# A helical minibinder against Nodulation protein L

The starting design was a 79-residue minibinder that laid four of its helices across the strands and loops of Nodulation protein L. No measurements enter this account; all structures and outcomes were predicted.

Target sequence: MKELLKRLTDSDRSFAAEWQKMLSGELYEAANPKFGELLAATRRIVRRFNDLDPGDSDEMDSLLRSMLGSAGRNIHVNQPFRCDYGCNISVGDNFFANFNLTILDETRVTFGDRVLIGPNVSIYTACHPLDPRARATFDEWAEPVTVGNDVWIGGNAVILPGVTIGDGAVIGAGSVVTHDVAPGAIVAGNPAKPLNKP

Starting binder sequence: SREEVLRSLSDDELDFLARMRQFVEAGPEGMEEFVERVPGMSREEFEAMMRRIMSNPEKAELLENVGWKELIDYKEARS

Predicted complex (target, then binder):
Amino acid sequence: MKELLKRLTDSDRSFAAEWQKMLSGELYEAANPKFGELLAATRRIVRRFNDLDPGDSDEMDSLLRSMLGSAGRNIHVNQPFRCDYGCNISVGDNFFANFNLTILDETRVTFGDRVLIGPNVSIYTACHPLDPRARATFDEWAEPVTVGNDVWIGGNAVILPGVTIGDGAVIGAGSVVTHDVAPGAIVAGNPAKPLNKP
Amino acid sequence: SREEVLRSLSDDELDFLARMRQFVEAGPEGMEEFVERVPGMSREEFEAMMRRIMSNPEKAELLENVGWKELIDYKEARS
Repeated sequence: MKELLKRLTDSDRSFAAEWQKMLSGELYEAANPKFGELLAATRRIVRRFNDLDPGDSDEMDSLLRSMLGSAGRNIHVNQPFRCDYGCNISVGDNFFANFNLTILDETRVTFGDRVLIGPNVSIYTACHPLDPRARATFDEWAEPVTVGNDVWIGGNAVILPGVTIGDGAVIGAGSVVTHDVAPGAIVAGNPAKPLNKP
Repeated sequence: SREEVLRSLSDDELDFLARMRQFVEAGPEGMEEFVERVPGMSREEFEAMMRRIMSNPEKAELLENVGWKELIDYKEARS
């Protein structure tokens, strides 16, 4: 995928501009077929990762690192894992994600060190206009997600575009996080609300 | 081994982990009760405890891989 991205952006200035709009949060034309080529390339790597024997830890680590934009030491992601591009995801040291992690990384999703993610967590960066006519003509923009250090995201949580989760925060299981979470906060519910006082 | 990790927990670490597992396993309705019973730990103290637990991968794993009842039973047996 990363080599394909370089070829497509080097050979097609119009697509390179659309790629940069996606990363920067500007409206971009998601219908450009080169986005589909990149999505398919990542899906092939994701399929290989998810098909490995779970005892093949070196191969799992190598494939995972080939998808991610950057990764620290001692990372582990239980199969299955899914993402749109992978190259917009950065993880720190001692990252652990349980099975069925899904990251829609149209723009940057950044994790600090020592992040623990429960099963079936979804992280979204893709945004769509509320106006149906705007959705029909200009497709999408993306807003980044940033997760700090020492964060635990409980299973079945959903993290919406543009959210920052502060260091040491805990996201209760089944929560929908619609707004930033302060450092050391415990949040839960849909929409997630703080449970502990400042 | 898990038994060795559990023996390595300080009393405050074991208390914290058991409460966090109970909190996460209780779902949305149990969370209101958790807020009323979270002992007077500031957000700064909570952040520091999370850093302490998460800095030891074996202890951090307990957040995902041990049930609250197992922790409560172990806590009762140890005390």

On binder helix 2, M20 and V24 met the target's W152, while F23 joined helix 3 over the target's I186 and L195. Helix 4 ran from the target's C-terminal residues past the acidic D167 and D150, and helix 5 rested against target L116 and W152. Each round mutated the best design so far, called the parent, and only improvements were carried forward.

## Helix 4 and the patch around target I186

Round 1 combined V to S at position 35 with R to F at position 43. V35 had touched target L195, and R43 had hydrogen-bonded to the backbone of target N196. The variant was predicted to perform far worse than the parent. It could not be placed reliably on the target, possibly because a nonpolar contact and a polar anchor were removed together.

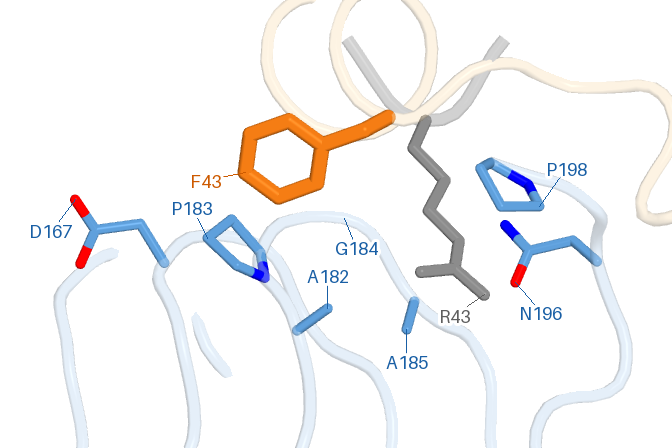
R to F at position 43, overlaid on the parent's pose near target G184, N196 and P198, with the old side chain gray, the new one orange and target residues blue. The close-ups each come from a single predicted structure, whose polar contacts are dashed; only those that persist from model to model count as bonds in the text.

Round 2 changed F to L at position 23 and F to H at position 34. Both rings had rested on target I186, and F23 also on L195. Predicted binding dropped. No dependable pose emerged; thinner hydrophobic cover over I186 may have been responsible.

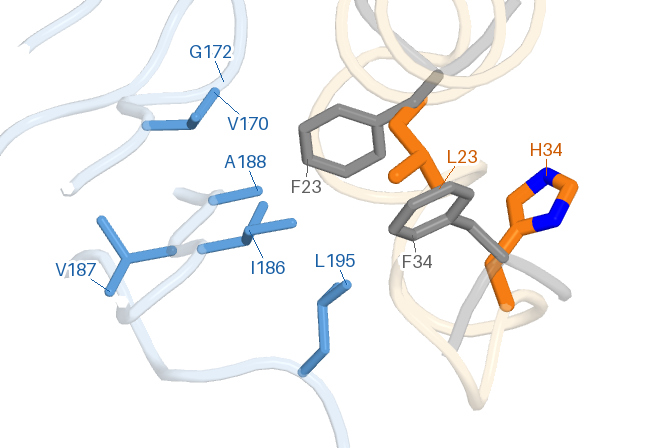
F to L at position 23 and F to H at position 34, beside target I186 and L195.

Round 3 introduced E to A at position 47 and R to H at position 51. E47 had sat close to the like-charged target D167, and R51 against target D150. The modelled interaction became stronger, and the variant became the parent. A47 only grazed the target, while H51 hydrogen-bonded to D150. Relief of charge repulsion, the new bond, or both could explain the gain.

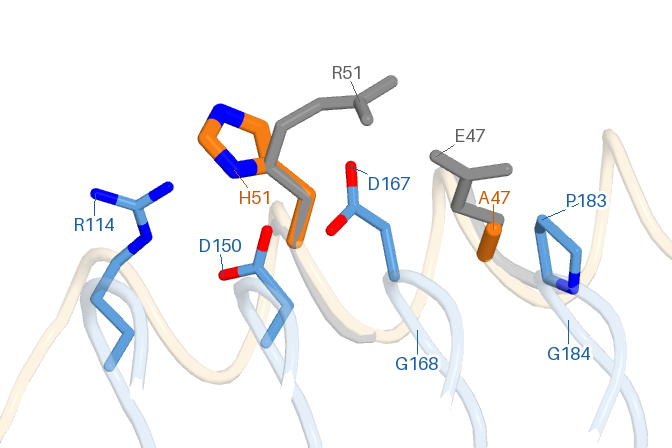
E to A at position 47 and R to H at position 51, beside target D150 and D167.

Round 4 paired F to R at position 23 with L to K at position 63. F23 had contacted target G172, I186 and L195, and L63 target L116 and W152. Binding was expected to weaken greatly. The complex was left uncertain, plausibly because charged groups are costly to bury against nonpolar surfaces.

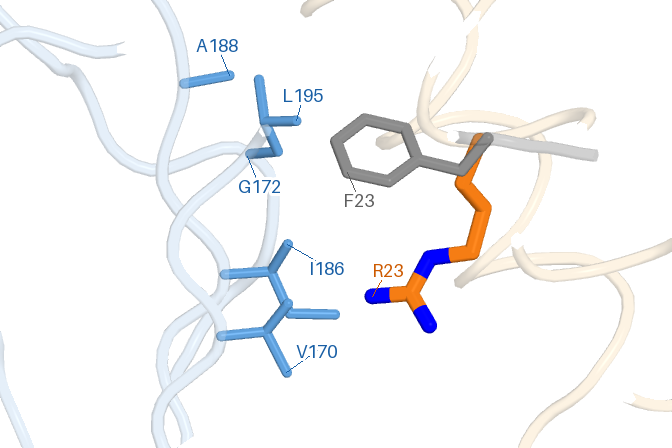
F to R at position 23, beside target G172, I186 and L195.

Round 5 made V to F at position 35 and R to G at position 43, replacing the residues that met target L195 and N196, respectively. The variant fared far worse than the parent in the prediction and had no reliable placement. The larger ring may have crowded L195, while glycine could neither keep arginine's hydrogen bond nor support the helix as well.

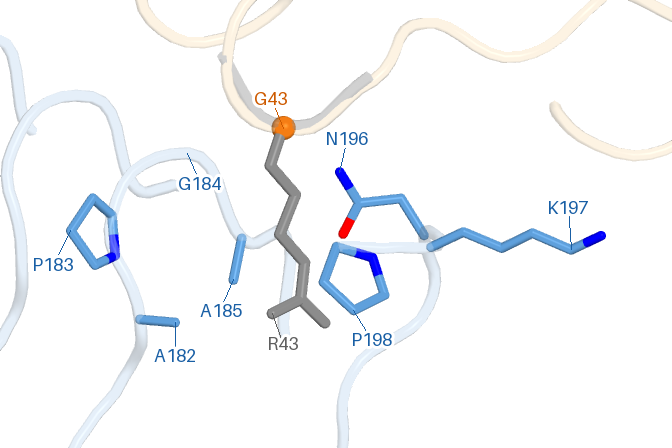
R to G at position 43, beside target G184, A185 and N196.

Round 6 changed M to S at position 31 and L to T at position 63. M31 had lain against target A188 and L195, and L63 against target L116 and W152. Computed binding fell sharply, and no clear pose remained. The short polar side chains were probably poor partners for these hydrophobic patches, although their effects could not be separated.

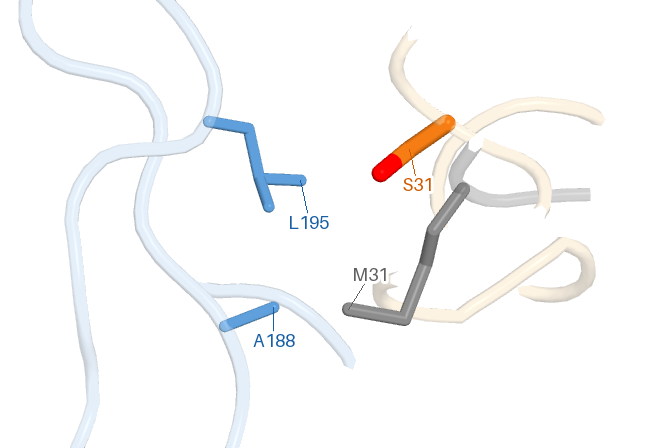
M to S at position 31, beside target A188 and L195.

Round 7 combined F to L at position 34 with F to H at position 46. Both residues had touched target I186, and F46 also V170 and G184. The predicted interaction was about as strong as before, so the parent was retained. L34 made no lasting contact and binder F23 lost target G172, but H46 touched I186 and hydrogen-bonded to the target backbone at G168 and G184. These bonds may have offset the lost packing.

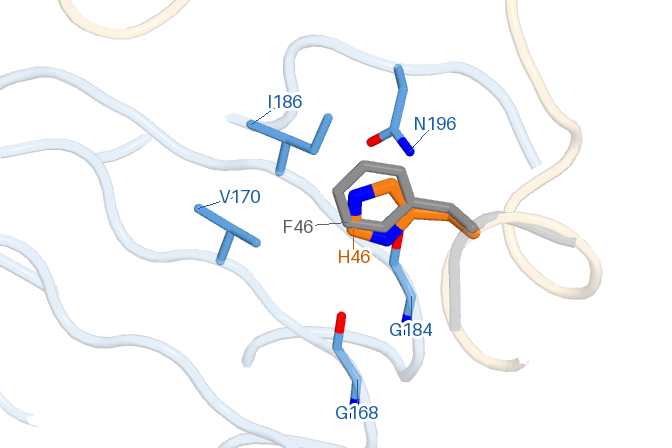
F to H at position 46, beside target G168, G184 and I186.

## The surface around target W152 and F96

Round 8 introduced F to L at position 23 and L to A at position 63. F23 had covered target G172, I186 and L195, and L63 target L116 and W152. Binding was expected to strengthen, and both mutations were kept. L23 retained only I186, and A63 scarcely reached its former partners. The binder shifted, bringing V35 onto target I186 and F46 onto target D150 and G168, while F34 left I186 and R43 lost its bond to N196. The smaller side chains may have permitted a better overall seating.

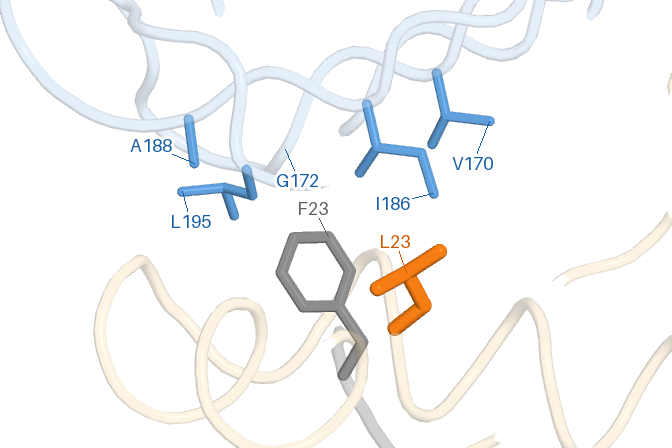
F to L at position 23, beside target V170, I186 and L195.

Round 9 changed R to K at position 21 and V to E at position 24, where both residues had leaned on target W152. The variant's predicted performance was far below the parent's, with no trustworthy pose. A carboxylate pressed against the tryptophan ring seemed the likelier cause, though the lysine may have contributed.

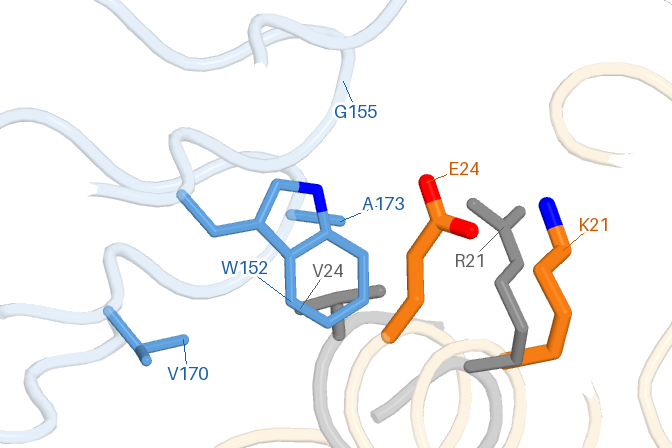
V to E at position 24 and R to K at position 21, beside target W152 and A173.

Round 10 paired E to A at position 64 with N to E at position 65. Both residues had hydrogen-bonded to target N98; E64 had also bonded to W152 and touched F96 and L116 through G118. Modelled binding dropped steeply. The binder had no well-defined position, perhaps because the polar contacts around N98 were disturbed.

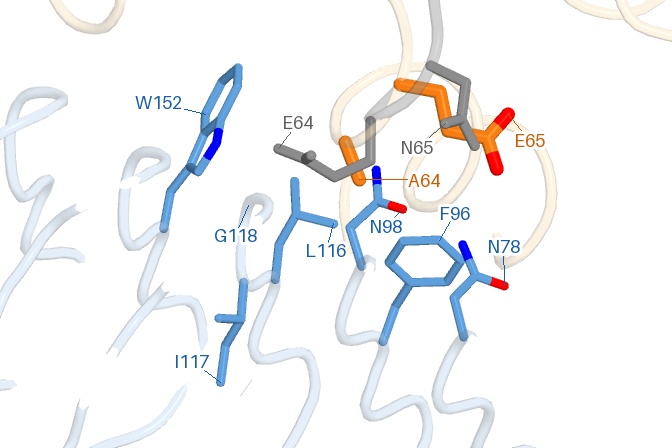
E to A at position 64 and N to E at position 65, beside target F96, N98 and W152.

Round 11 made M to F at position 54 and A to V at position 63. M54 had touched target N94, R114 and L116, with a backbone hydrogen bond to N74, while A63 had grazed L116 and W152. The mutations made the predicted interaction weaker. In a shifted pose, F54 met target R114, L116, D150 and W152, and V63 met W152, but binder L23 left I186 and M31 left G172 and A188. Added bulk may have levered the binder out of its seating.

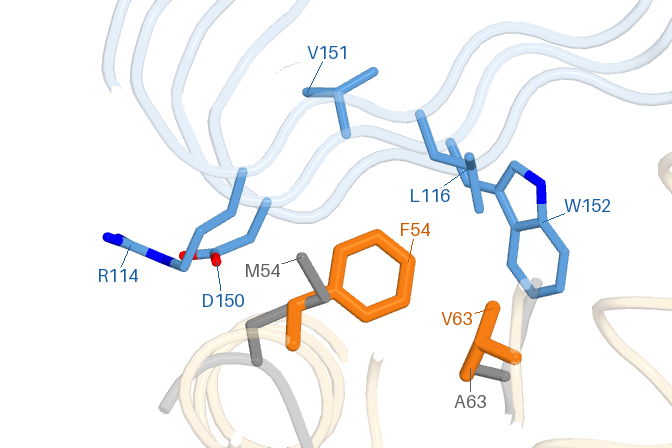
M to F at position 54 and A to V at position 63, with the parent overlaid on the new pose near target R114, L116 and W152.

Round 12 tested E to A at position 64 alone, removing the side chain that had bonded to target N98 and W152. Contact with the target was predicted to strengthen, and the mutation was carried forward. A64 kept the contact with F96 and the backbone bond to N98, and binder M50 gained W152. Burying the glutamate may have cost more than its bonds repaid. The comparison also implicated N to E at position 65 in the loss of round 10.

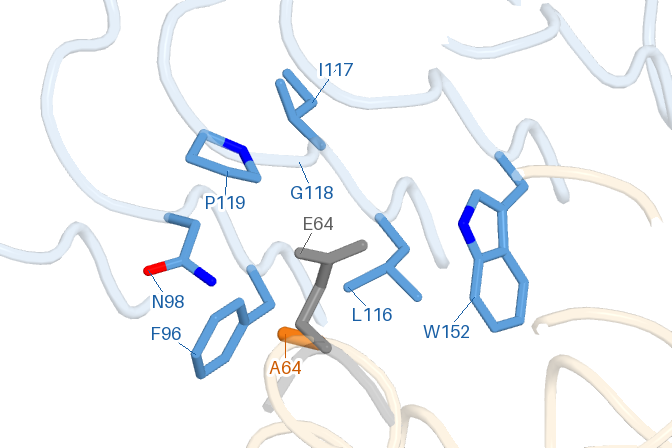
E to A at position 64, beside target F96, N98 and W152.

Round 13 combined R to E at position 21 with M to F at position 54. R21 had lain on target W152, and M54 among target N94, F96, R114 and L116. The variant was computed to perform far worse than the parent and could not be positioned with confidence. Glutamate generally suits an aromatic face less well than arginine, and a rigid ring may not have fitted where flexible methionine did.

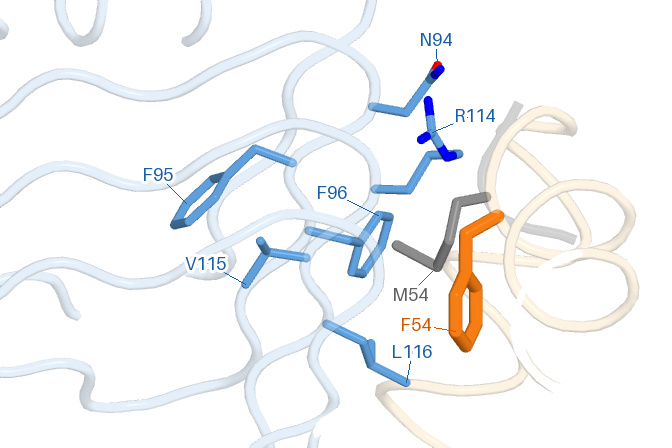
M to F at position 54, beside target N94, F96, R114 and L116.

## The region of target D150 and V170

Round 14 changed M to K at position 50, where methionine had contacted target D150 and W152. Predicted binding fell greatly, leaving no credible pose. Although lysine might have paired with D150, the site apparently needed an uncharged, hydrophobic side chain beside the tryptophan.

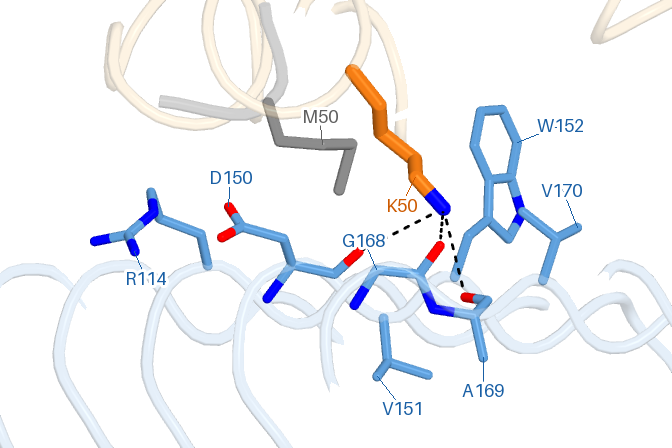
M to K at position 50, beside target D150, W152 and V170.

Round 15 introduced E to M at position 32 and F to N at position 46. E32 had brushed target L195, and F46 had covered target D150, G168 and V170. The modelled interaction was weaker than the parent's. M32 found no stable partner, while N46 touched target I186 and bonded to the backbone of G168 and G184. The pose shifted and binder M31 lost target G172 and L195, so the new bonds probably did not repay the packing given up.

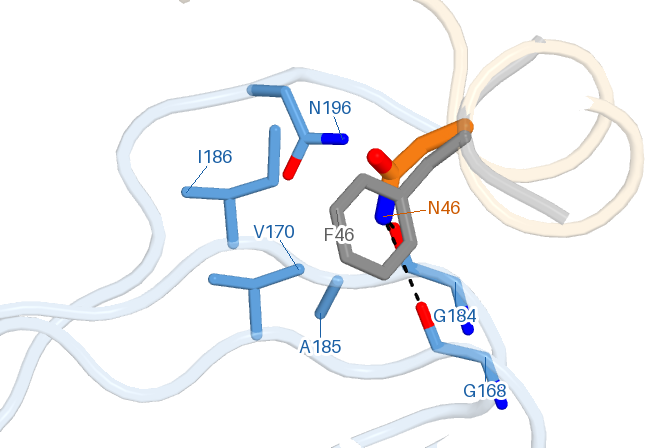
F to N at position 46, with the parent overlaid on the new pose near target G168, G184 and I186.

## The helices flanking helix 4

Round 16 made V to L at position 24. V24 had touched target W152 and shared a backbone hydrogen bond with target A173. Binding was expected to weaken sharply. L24 still met W152 and reached G154, but the A173 bond disappeared, as did the contacts of binder M31, V35 and M54 with target G172, I186 and N74, respectively. One extra carbon seemed enough to disturb the fit across the interface.

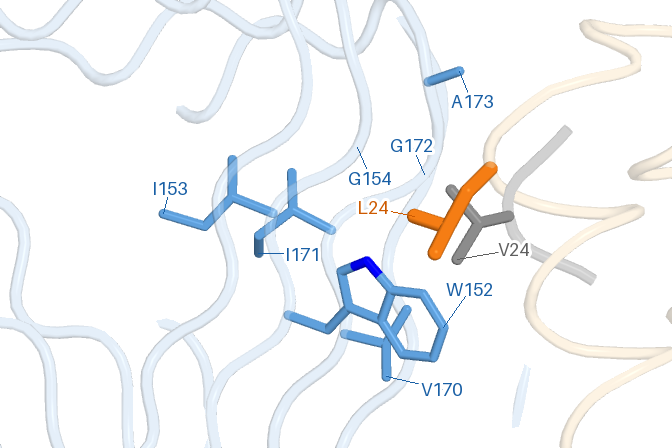
V to L at position 24, beside target W152, G154 and A173.

Round 17 paired P to V at position 28 with A to F at position 63. P28 had rested on target A188, and A63 had lightly touched target L116 and W152. The variant performed far worse in the prediction, with no settled placement. The ring may have been too large, or removing proline may have altered the start of helix 3.

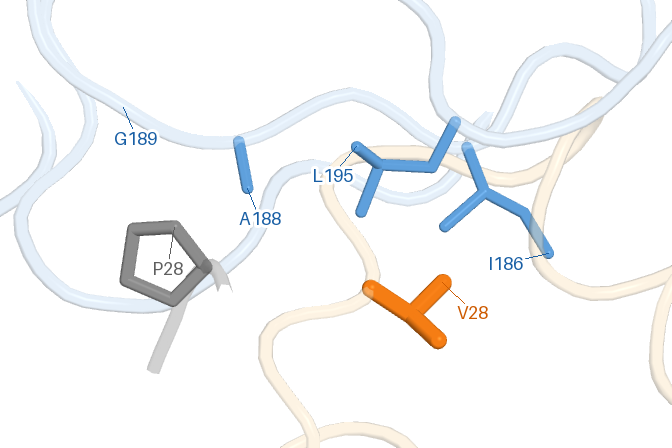
P to V at position 28, overlaid on the parent's pose near target A188 and G189.

Round 18 changed A to K at position 63 and A to F at position 64. A63 had skimmed target L116 and W152, while A64 had met target F96 and N98. Computed binding dropped steeply, and the pose was unresolved. Helix 5 probably lay too close to the target to accept both larger side chains.

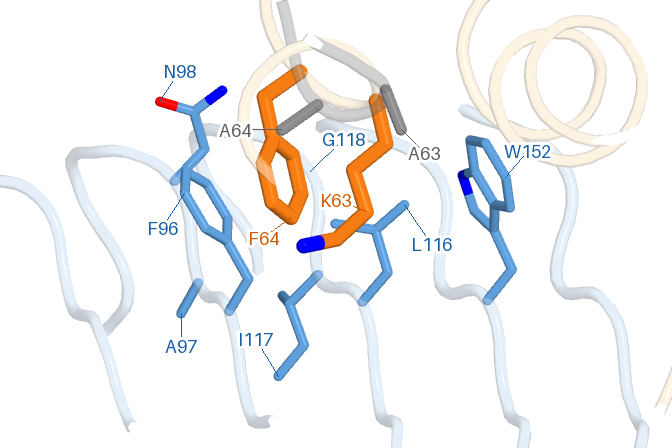
A to F at position 64 and A to K at position 63, overlaid on the parent's pose near target F96, N98, L116 and W152.

## The interface as a whole

The best design was that of round 12, which had a confidently modelled interface and was predicted to bind far better than the start. It carried F to L at position 23, E to A at position 47, R to H at position 51, L to A at position 63 and E to A at position 64.

Final binder sequence: SREEVLRSLSDDELDFLARMRQLVEAGPEGMEEFVERVPGMSREEFAAMMHRIMSNPEKAELAANVGWKELIDYKEARS

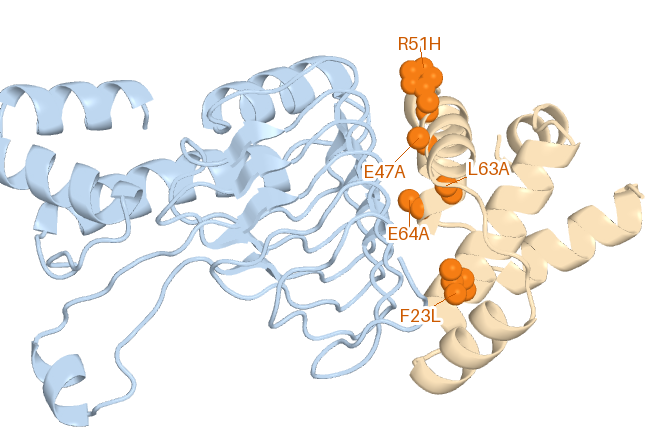
The final complex, with the target pale blue, the binder pale orange and the side chains that differ from the start as orange spheres.

The predictions favored a closely fitted, largely hydrophobic surface around target W152, supplied by binder L17, M20, R21, V24 and M50. Single mutations supported valine over leucine at position 24 and methionine over lysine at position 50. A second nonpolar group, binder L23, P28, M31 and V35, covered target I186, A188 and L195. On helix 4, flexible M54 suited the surface around target R114 and L116, and a ring appeared preferable at position 46. Alanine at position 47 avoided placing an acid beside target D167, while H51 ended against target R114.

Near target F96 and N98, the predictions favored alanine at binder position 64 and retention of the hydrogen-bonding N65. Alanine also appeared suitable at position 63, although that site was never mutated alone. The changes to avoid were new charges against hydrophobic patches, extra bulk where the helices approached closely, and replacing V35 and R43 together. Additional hydrogen bonds did not guarantee better predicted binding, whereas every improvement involved trimming a side chain to alanine.